Q: A lone tryptophan sits among the methionines and polar residues of this binding site, on a helix-turn-helix domain-containing protein from Herbaspirillum.

The target sequence is: MKVFAMIRLPEIGSAVRARRQEVGLSPQQLAAFSGMDARALVALENGTLADIGYNQLAVLLQLLSLSFGELNTSARLSKRALWMAAKNISVSYRTEISPDMLRTVLLTGACPTEYISNIGTFLDETPLELAIMAVEEATDDPQTRAHIWRQIATLASQHASVRNVLWQPRDGFDE

The starting binder, an 81-residue minibinder, is: LVVLRYYKTLNFIIDELEKNLGDPPQRDFLLEMLGIHYRAAKEALEEERARGLTEEQAEEVRRQGEEVDRRIADVLKKANQ

Predicted starting complex, target first:
């Protein structure tokens, strides 16, 4: 059984605690081995640590024979982000947008009138991780993907998206 | 409220998870979607509480949020079997 939500500190902390106990180390011993402050380690294990440096976390995970997941997530490899995004932006509306129609809007920058609300919700609410995967799925060509981001910026302006600033290019020189 | 739309998406993902517990590729995809949308719902709730909720809105958010949390706990338990 795989859990793909282990990218948050409380879930990482639970895994650290379980492995530490499994190998018979006290929190103080593990803190000493890792060079980590013992209070911070206890806070990590209890899910109350606000932040930890990447290099410190890597040392801790290596000591316990833990690793982050695959470099590419199973979700990215599944290539179903357009489907999920289309479902997400349809749940509150009588009109459902298909994954193929969403793909076409992204590729062309043209939003049919009956899908104005769905596309507005995409721009306002779709989690960025999902939006990035959806743009990646829309085409195999990186130059076309760069163009899609510019089309999203135009759509966001046209739809008066509450996230309009997020979508707009900052420098405008990159493809 | 945006958080209530996220609760609709979370319930859809949970429904799909329950149908696909026996299909590891689809199950794993849906578990990742669950995590992404759960974080988004929490962020939306924090923002909407900061702007102020009516008493009626706060009660509805509480009721739906507790049900979603219960359903998530249940489906994760089933997925770990």
């Amino acid at each position: 059984m795989k859990v793909f939500a282990m990218i948050r500190l409380p879930e990482i902390g639970s895994a650290v605690r379980a492995r530490r106990q499994e190998v018979g180390l006290s929190p103080q011993q593990l803190a000493a081995f890792s060079g980590m402050d013992a209070r911070a380690l206890v806070a990590l294990e209890n899910g109350t640590l606000a932040d930890i440096g990447y290099n410190q976390l890597a040392v801790l995970l290596q000591l316990l024979s833990l690793s982050f997941g695959e470099l590419n997530t199973s979700a990215r490899l599944s290539k179903r982000a357009l489907w999920m995004a289309a479902k997400n932006i349809s749940v509150s509306y009588r009109t459902e947008i298909s994954p193929d129609m969403l793909r076409t809007v992204l590729l062309t920058g043209a939003c049919p009138t009956e899908y104005i609300s769905n596309i507005g919700t995409f721009l306002d609410e779709t989690p960025l991780e999902l939006a990035i995967m959806a743009v990646e799925e829309a085409t195999d060509d990186p130059q076309t993907r760069a163009h899609i981001w510019r089309q999203i910026a135009t759509l966001a302006s046209q739809h008066a998206s509450v996230r309009n600033v997020l979508w707009q290019p900052r420098d405008g020189f990159d493809e | 409220l945006v958080v209530l739309r996220y609760y609709k998406t979370l319930n859809f993902i949970i429904d799909e998870l329950e149908k696909n517990l026996g299909d590891p590729p689809q199950r794993d995809f849906l578990l990742e979607m669950l995590g992404i949308h759960y974080r988004a719902a929490k962020e939306a709730l924090e923002e909407e509480r900061a702007r102020g909720l009516t008493e009626e809105q706060a009660e509805e958010v509480r009721r739906q949020g507790e049900e979603v949390d219960r359903r998530i706990a249940d489906v994760l338990k089933k997925a770990n079997q």

How do they meet?

A: Every structure and outcome here is a computed prediction, with no experimental measurement behind it. The binder's first helix runs along the target's E125, V91, N88, M84 and that tryptophan, W83. Its second helix faces the target's A75, S78, R80, M84, P127 and E129. Mutations always refer to the binder.

Q: Would one expect I36E to bind less well than the starting design?

A: No, comparable binding is expected. On the second helix, I36 rests against the target's P127. Glutamate keeps that contact and hydrogen-bonds to Q62, but brings its negative charge close to the target's E129. The pose shifts, and hydrogen bonds from binder T9 and E32 are lost. Gains and costs may cancel, and I36 stays.

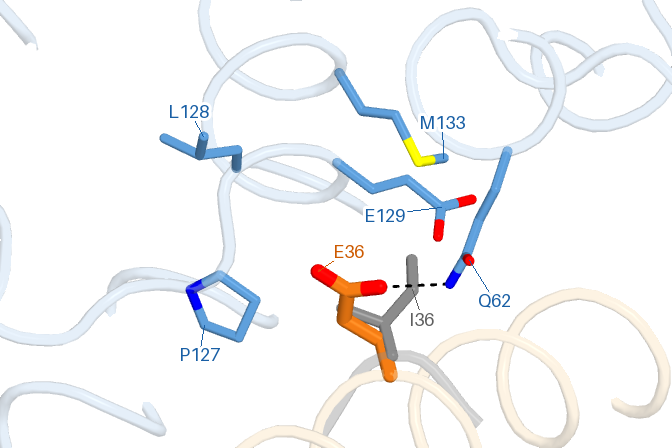
I36E near the target's Q62, P127 and E129, with the old side chain gray, the new one orange and target residues blue. The close-ups each come from a single predicted structure, whose polar contacts are dashed; only those that persist from model to model count as bonds in the text.

Q: Is F12P with M33L a help, a hindrance or neither?

A: A predicted hindrance. F12, on the first helix, lies across the target's W83, M84 and K87, whereas proline only grazes W83. On the second helix, leucine keeps M33's contact with M84 and adds R80. The pose shifts. Losing an aromatic ring and straining a helix with proline is a plausible cause, but the mutations are not tested apart. Neither is kept.

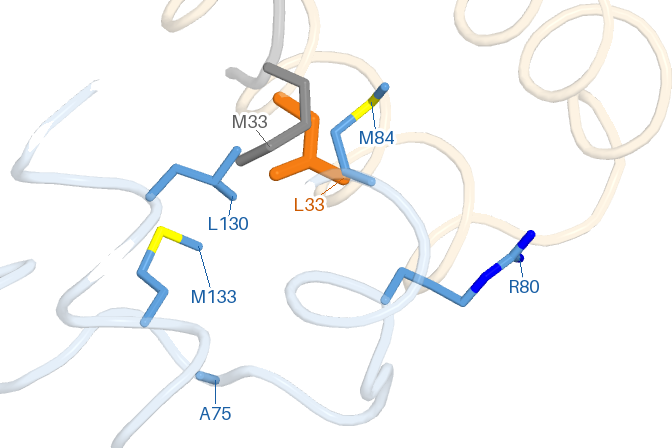
M33L beside the target's R80, M84 and M133.

Q: Say K8E and I13P go into the first helix. Gain, loss or no real change?

A: A predicted loss, so both are dropped. E8 retains the lysine's contact with the target's V91 and adds a hydrogen bond to S92. P13 mostly gives up the isoleucine's contact with M84, and binder T9 loses its hydrogen bond to N88. Proline, which lacks the backbone NH a helix needs, is again a suspect, though K8E cannot be cleared.

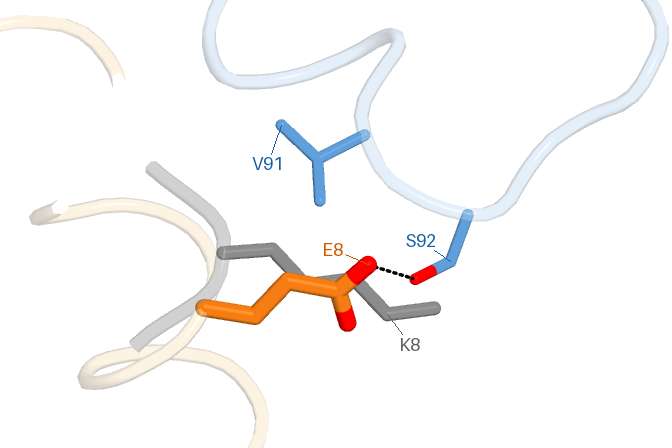
K8E beside the target's V91 and S92.

Q: True or false: Q26T changes predicted binding very little.

A: True. Q26, on the second helix, hydrogen-bonds to the target's R80. Threonine does the same while nestling against the arginine, so either polar side chain seems adequate. Q26 stays.

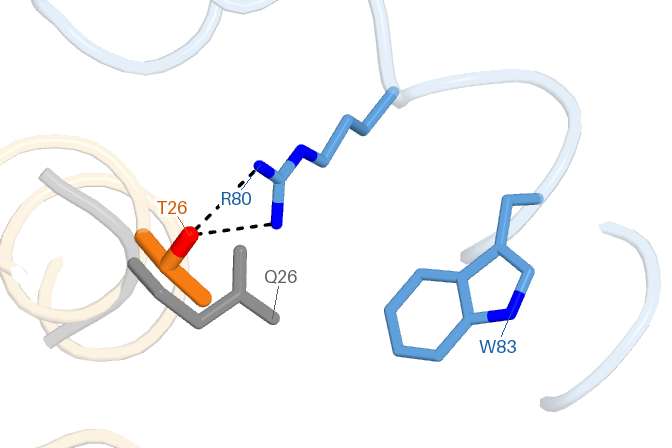
Q26T with the target's R80 and W83.

Q: How would you tag E32Q: better, worse or tie?

A: Better, by prediction, and it becomes the best design so far. E32, on the second helix, hydrogen-bonds to the target's T73 and the backbone of A75. Glutamine gives up those bonds and leans on M133, while binder F29 gains contact with A81, M84 and M133. A neutral residue may fit better between a greasy methionine and the acidic E129, letting the nearby ring settle in.

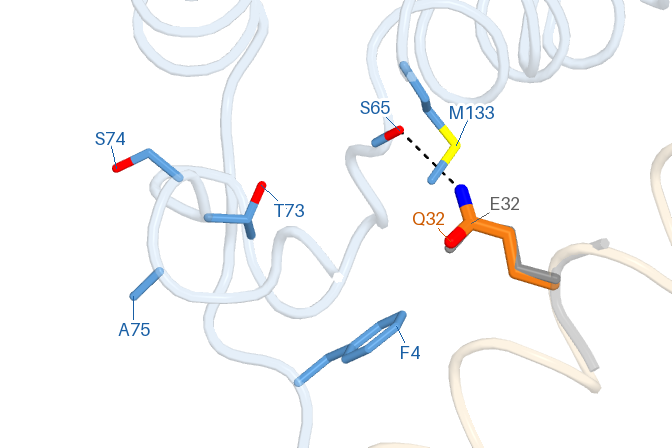
E32Q near the target's T73, A75 and M133.

Q: Would one expect E18N to bind less well than that design?

A: No, similar binding is expected. Neither residue at this first-helix position makes lasting contact with the target, and the mutation is not kept.

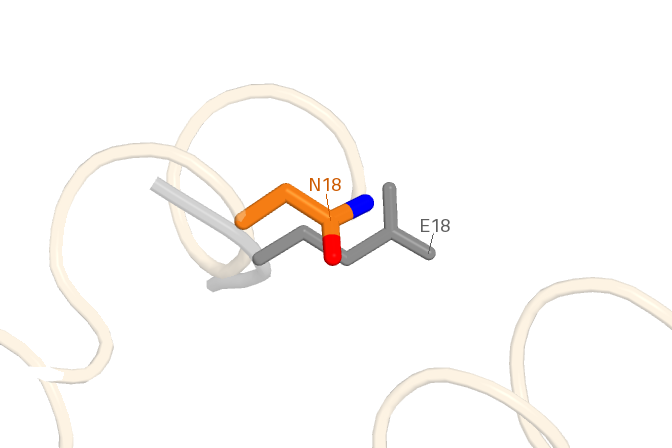
E18N, with no target residue close enough to draw.

Q: What is the verdict on V2I with T9K: help, hindrance or neither?

A: Neither, in the prediction. Isoleucine touches the target's E125 just as V2 does. Lysine trades T9's hydrogen bond to N88 for a salt bridge with E125, staying against N88 and reaching V91. The new salt bridge brings no evident net benefit in this pair, and both are left behind.

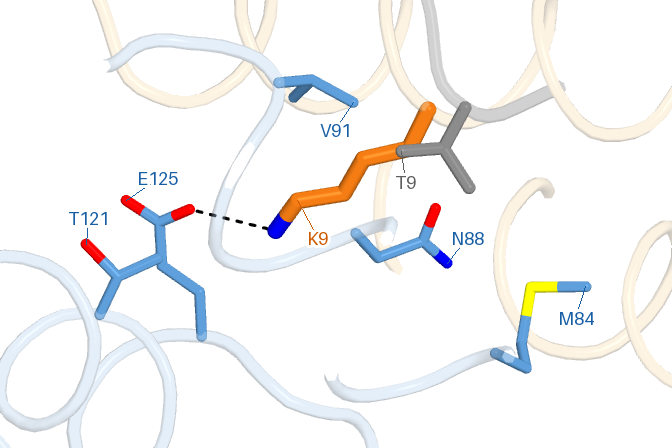
T9K among the target's N88, V91 and E125.

Q: Suppose R5V and F29W go in together. Gain, loss or no real change?

A: A predicted loss. R5, on the first helix, forms a salt bridge with the target's E125 and touches V91 and S92, all of which valine hardly reaches. F29, on the second, sits among S78, R80, A81, W83, M84 and M133. Tryptophan keeps only R80, A81 and M133, perhaps being too bulky to sit the same way. Either mutation could be responsible, and neither stays.

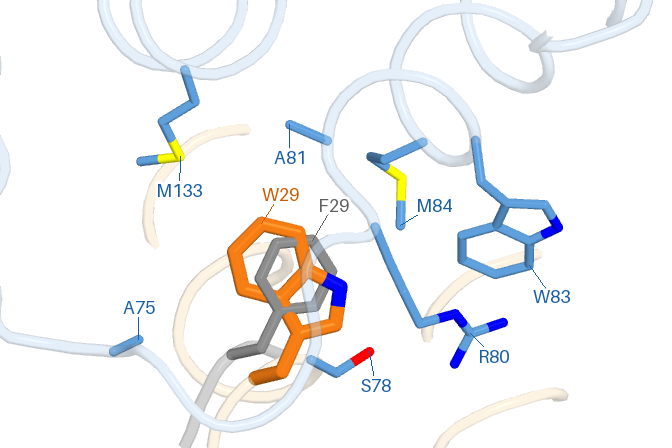
F29W among the target's R80, A81, W83, M84 and M133.

Q: True or false: F29A makes little difference to predicted binding.

A: False; it deteriorates, so F29 stays. Alanine merely brushes the target's L77 and S78, abandoning most of the surface the ring covers. Binder M33 also loses M133. This suggests that the hollow needs a sizeable hydrophobic occupant.

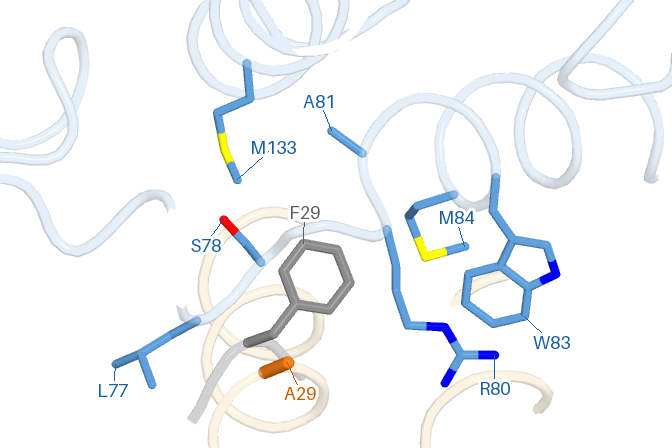
F29A near the target's L77, S78, W83 and M84.

Q: Better, worse or tie for F29Y with H37K?

A: Far worse, as predicted, and both are discarded. Originally F29 fills its hollow and H37, further along the second helix, touches the target's M84 and P127. The variant has no reliable bound arrangement, so there are no new contacts to interpret. Burying a hydroxyl or a charge could be costly, but blame cannot be assigned.

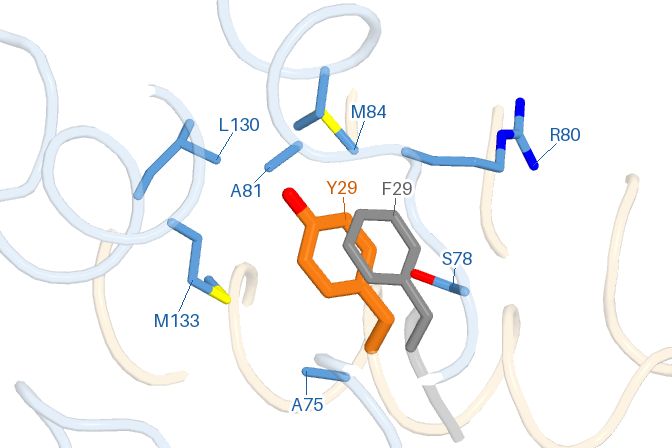
F29Y with the target's S78, R80, A81, M84 and M133.

Q: Is Y6H predicted to bind less well than the best design so far?

A: No, comparable binding is predicted. Y6, on the first helix, hydrogen-bonds to the backbone of the target's E125, while histidine only skims E125 and N88. That bond appears dispensable in this design, though Y6 is retained.

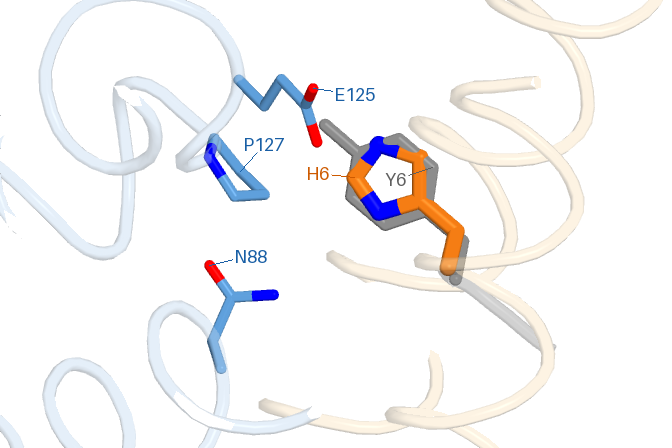
Y6H near the target's N88 and E125.

Q: Does E16I help, hinder or do neither?

A: Neither, by prediction. E16, on the first helix, lies against the target's W83, but isoleucine finds no lasting partner. Binder F29 also loses touch with M84 and M133, and the contacts do not explain why this costs so little. E16 stays.

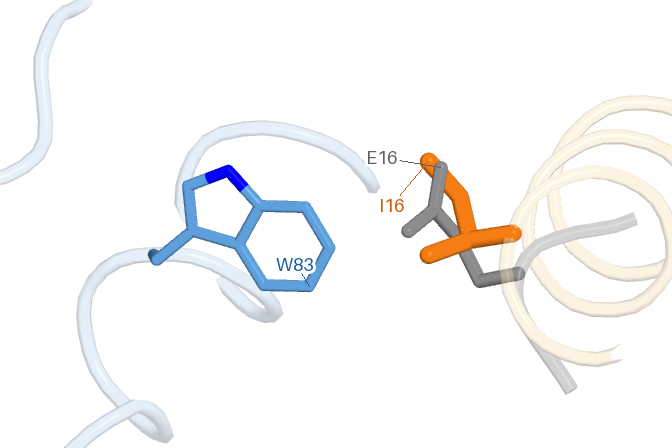
E16I beside the target's W83.

Q: Say F29H goes in. Gain, loss or no real change?

A: A predicted loss, and it is dropped. Histidine hydrogen-bonds to the target's S78 and stays against R80, but lets go of A81, W83, M84 and M133. A smaller, polar ring apparently cannot replace phenylalanine's hydrophobic coverage, even with a hydrogen bond added.

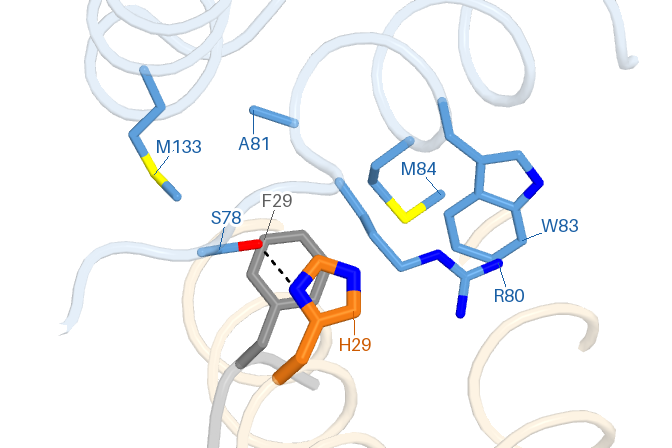
F29H among the target's S78, R80, W83 and M84.

Q: True or false: Y6L leaves predicted binding much as it is.

A: True. Leucine loses the tyrosine's hydrogen bond to the target's E125 backbone and makes only glancing contact with N88. As with histidine, the position seems tolerant, and Y6 remains.

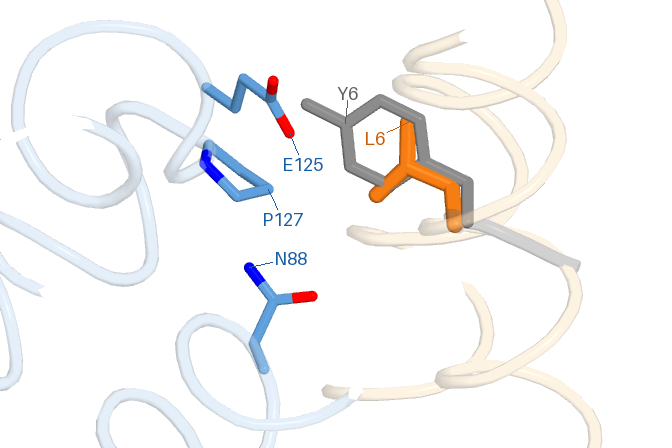
Y6L near the target's N88 and E125.

Q: Which tag fits H37F: better, worse or tie?

A: Better, in the prediction, making it the best design so far, with Q32 retained. H37 touches the target's M84 and P127. Phenylalanine keeps P127 and reaches N88 and L130. A nonpolar ring probably suits the proline and leucine surface better than a polar one.

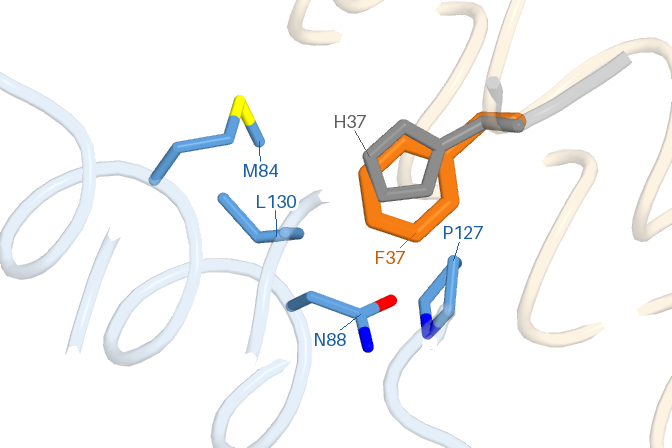
H37F among the target's M84, N88, P127 and L130.

Q: Would one expect T9V with Q32F to weaken binding?

A: No, better binding is expected, and both join F37 in the best design so far. Valine loses T9's hydrogen bond to the target's N88 but stays against it and adds V91. Binder R5 now hydrogen-bonds to N88's side chain and backbone. F32 extends the glutamine's contact with M133 to N72 and A75. Both mutations plausibly bury more nonpolar surface, but their contributions cannot be separated.

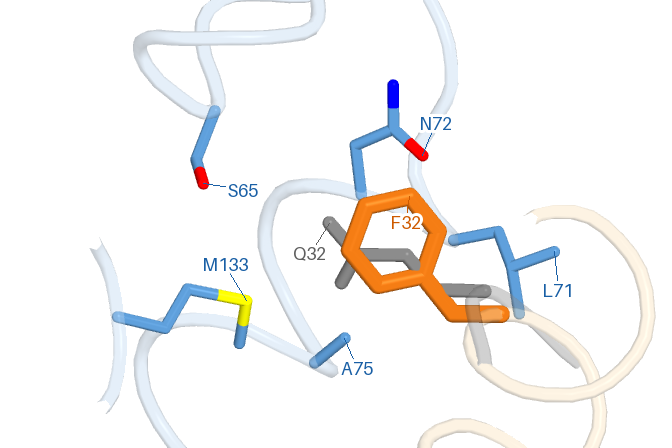
Q32F among the target's N72, A75 and M133.

Q: Is L30F a help, a hindrance or neither?

A: Neither, as modelled. Both side chains reach from the second helix to the target's W83. Binder D28 gains a hydrogen bond to S74, while F29 loses W83 and F37 loses M84. The larger ring seems only to redistribute contacts, so L30 stays.

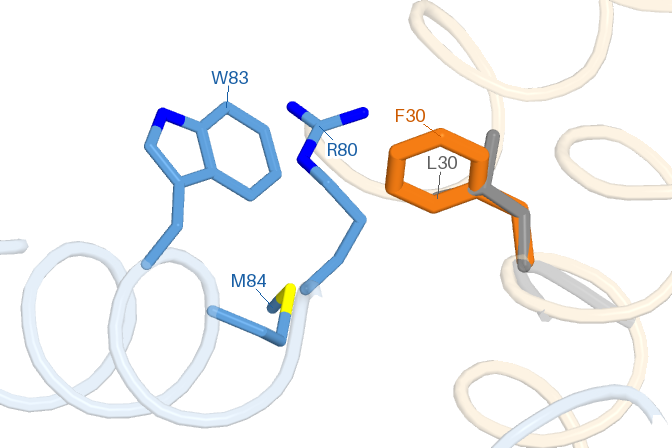
L30F near the target's R80, W83 and M84, with the old binder laid onto the new pose.

Q: Suppose Y6H and F37Y are combined. Gain, loss or no real change?

A: A large predicted loss, so neither is kept. H6 gives up the hydrogen bond to the target's E125 backbone. Y37 hydrogen-bonds to N88 and keeps P127 and L130, but loses M84. Binder R5 loses its bonds to N88, and V9 leaves V91. Since Y6H alone is neutral in an earlier design, the new hydroxyl may be displacing R5 from N88. However, F37Y is never tested alone, and Y6 may matter more by now.

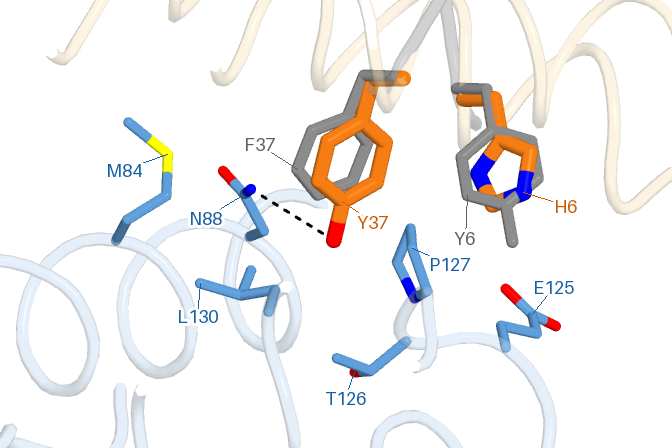
F37Y and Y6H near the target's M84, N88, E125, P127 and L130.

Q: Which design is best overall?

A: The one carrying T9V, E32F (by way of glutamine) and H37F. It is predicted to bind far better than the start, with a confidently modelled interface.

Its sequence is: LVVLRYYKVLNFIIDELEKNLGDPPQRDFLLFMLGIFYRAAKEALEEERARGLTEEQAEEVRRQGEEVDRRIADVLKKANQ

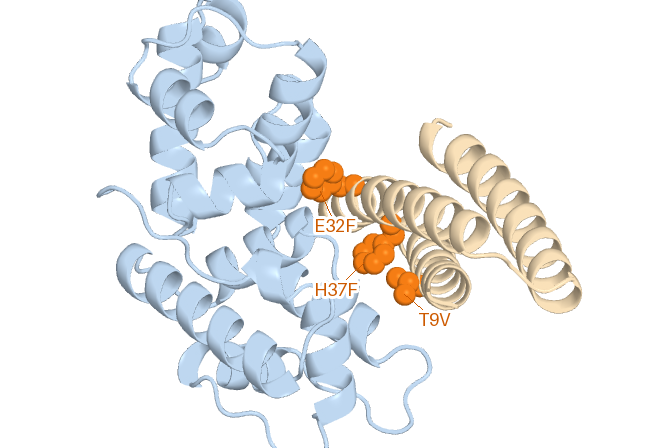
The whole final complex, with the target pale blue, the binder pale orange and side chains that differ from the start as orange spheres.

Q: What does this target want from a binder?

A: The predictions favor a hydrophobic core on the second helix. Phenylalanine at binder position 29 fills the hollow by the target's R80, A81, W83 and M84, and phenylalanine at 37 covers P127 and L130. Position 32, facing M133, does better uncharged, with phenylalanine favored in combination with V9.

On the first helix, the favored design keeps F12 and I13 against the target's M84, V9 against V91, and R5 bonded to E125 and N88, although none is tested alone. Binder positions 16, 18, 26, 30 and 36 tolerate the substitutions tried, as does 6 when changed alone.

The predictions argue against small or polar residues at 29 and, less conclusively, against prolines within the first helix, tryptophan or tyrosine at 29, and lysine or tyrosine at 37. They give little reason to trade hydrophobic fit for an extra hydrogen bond.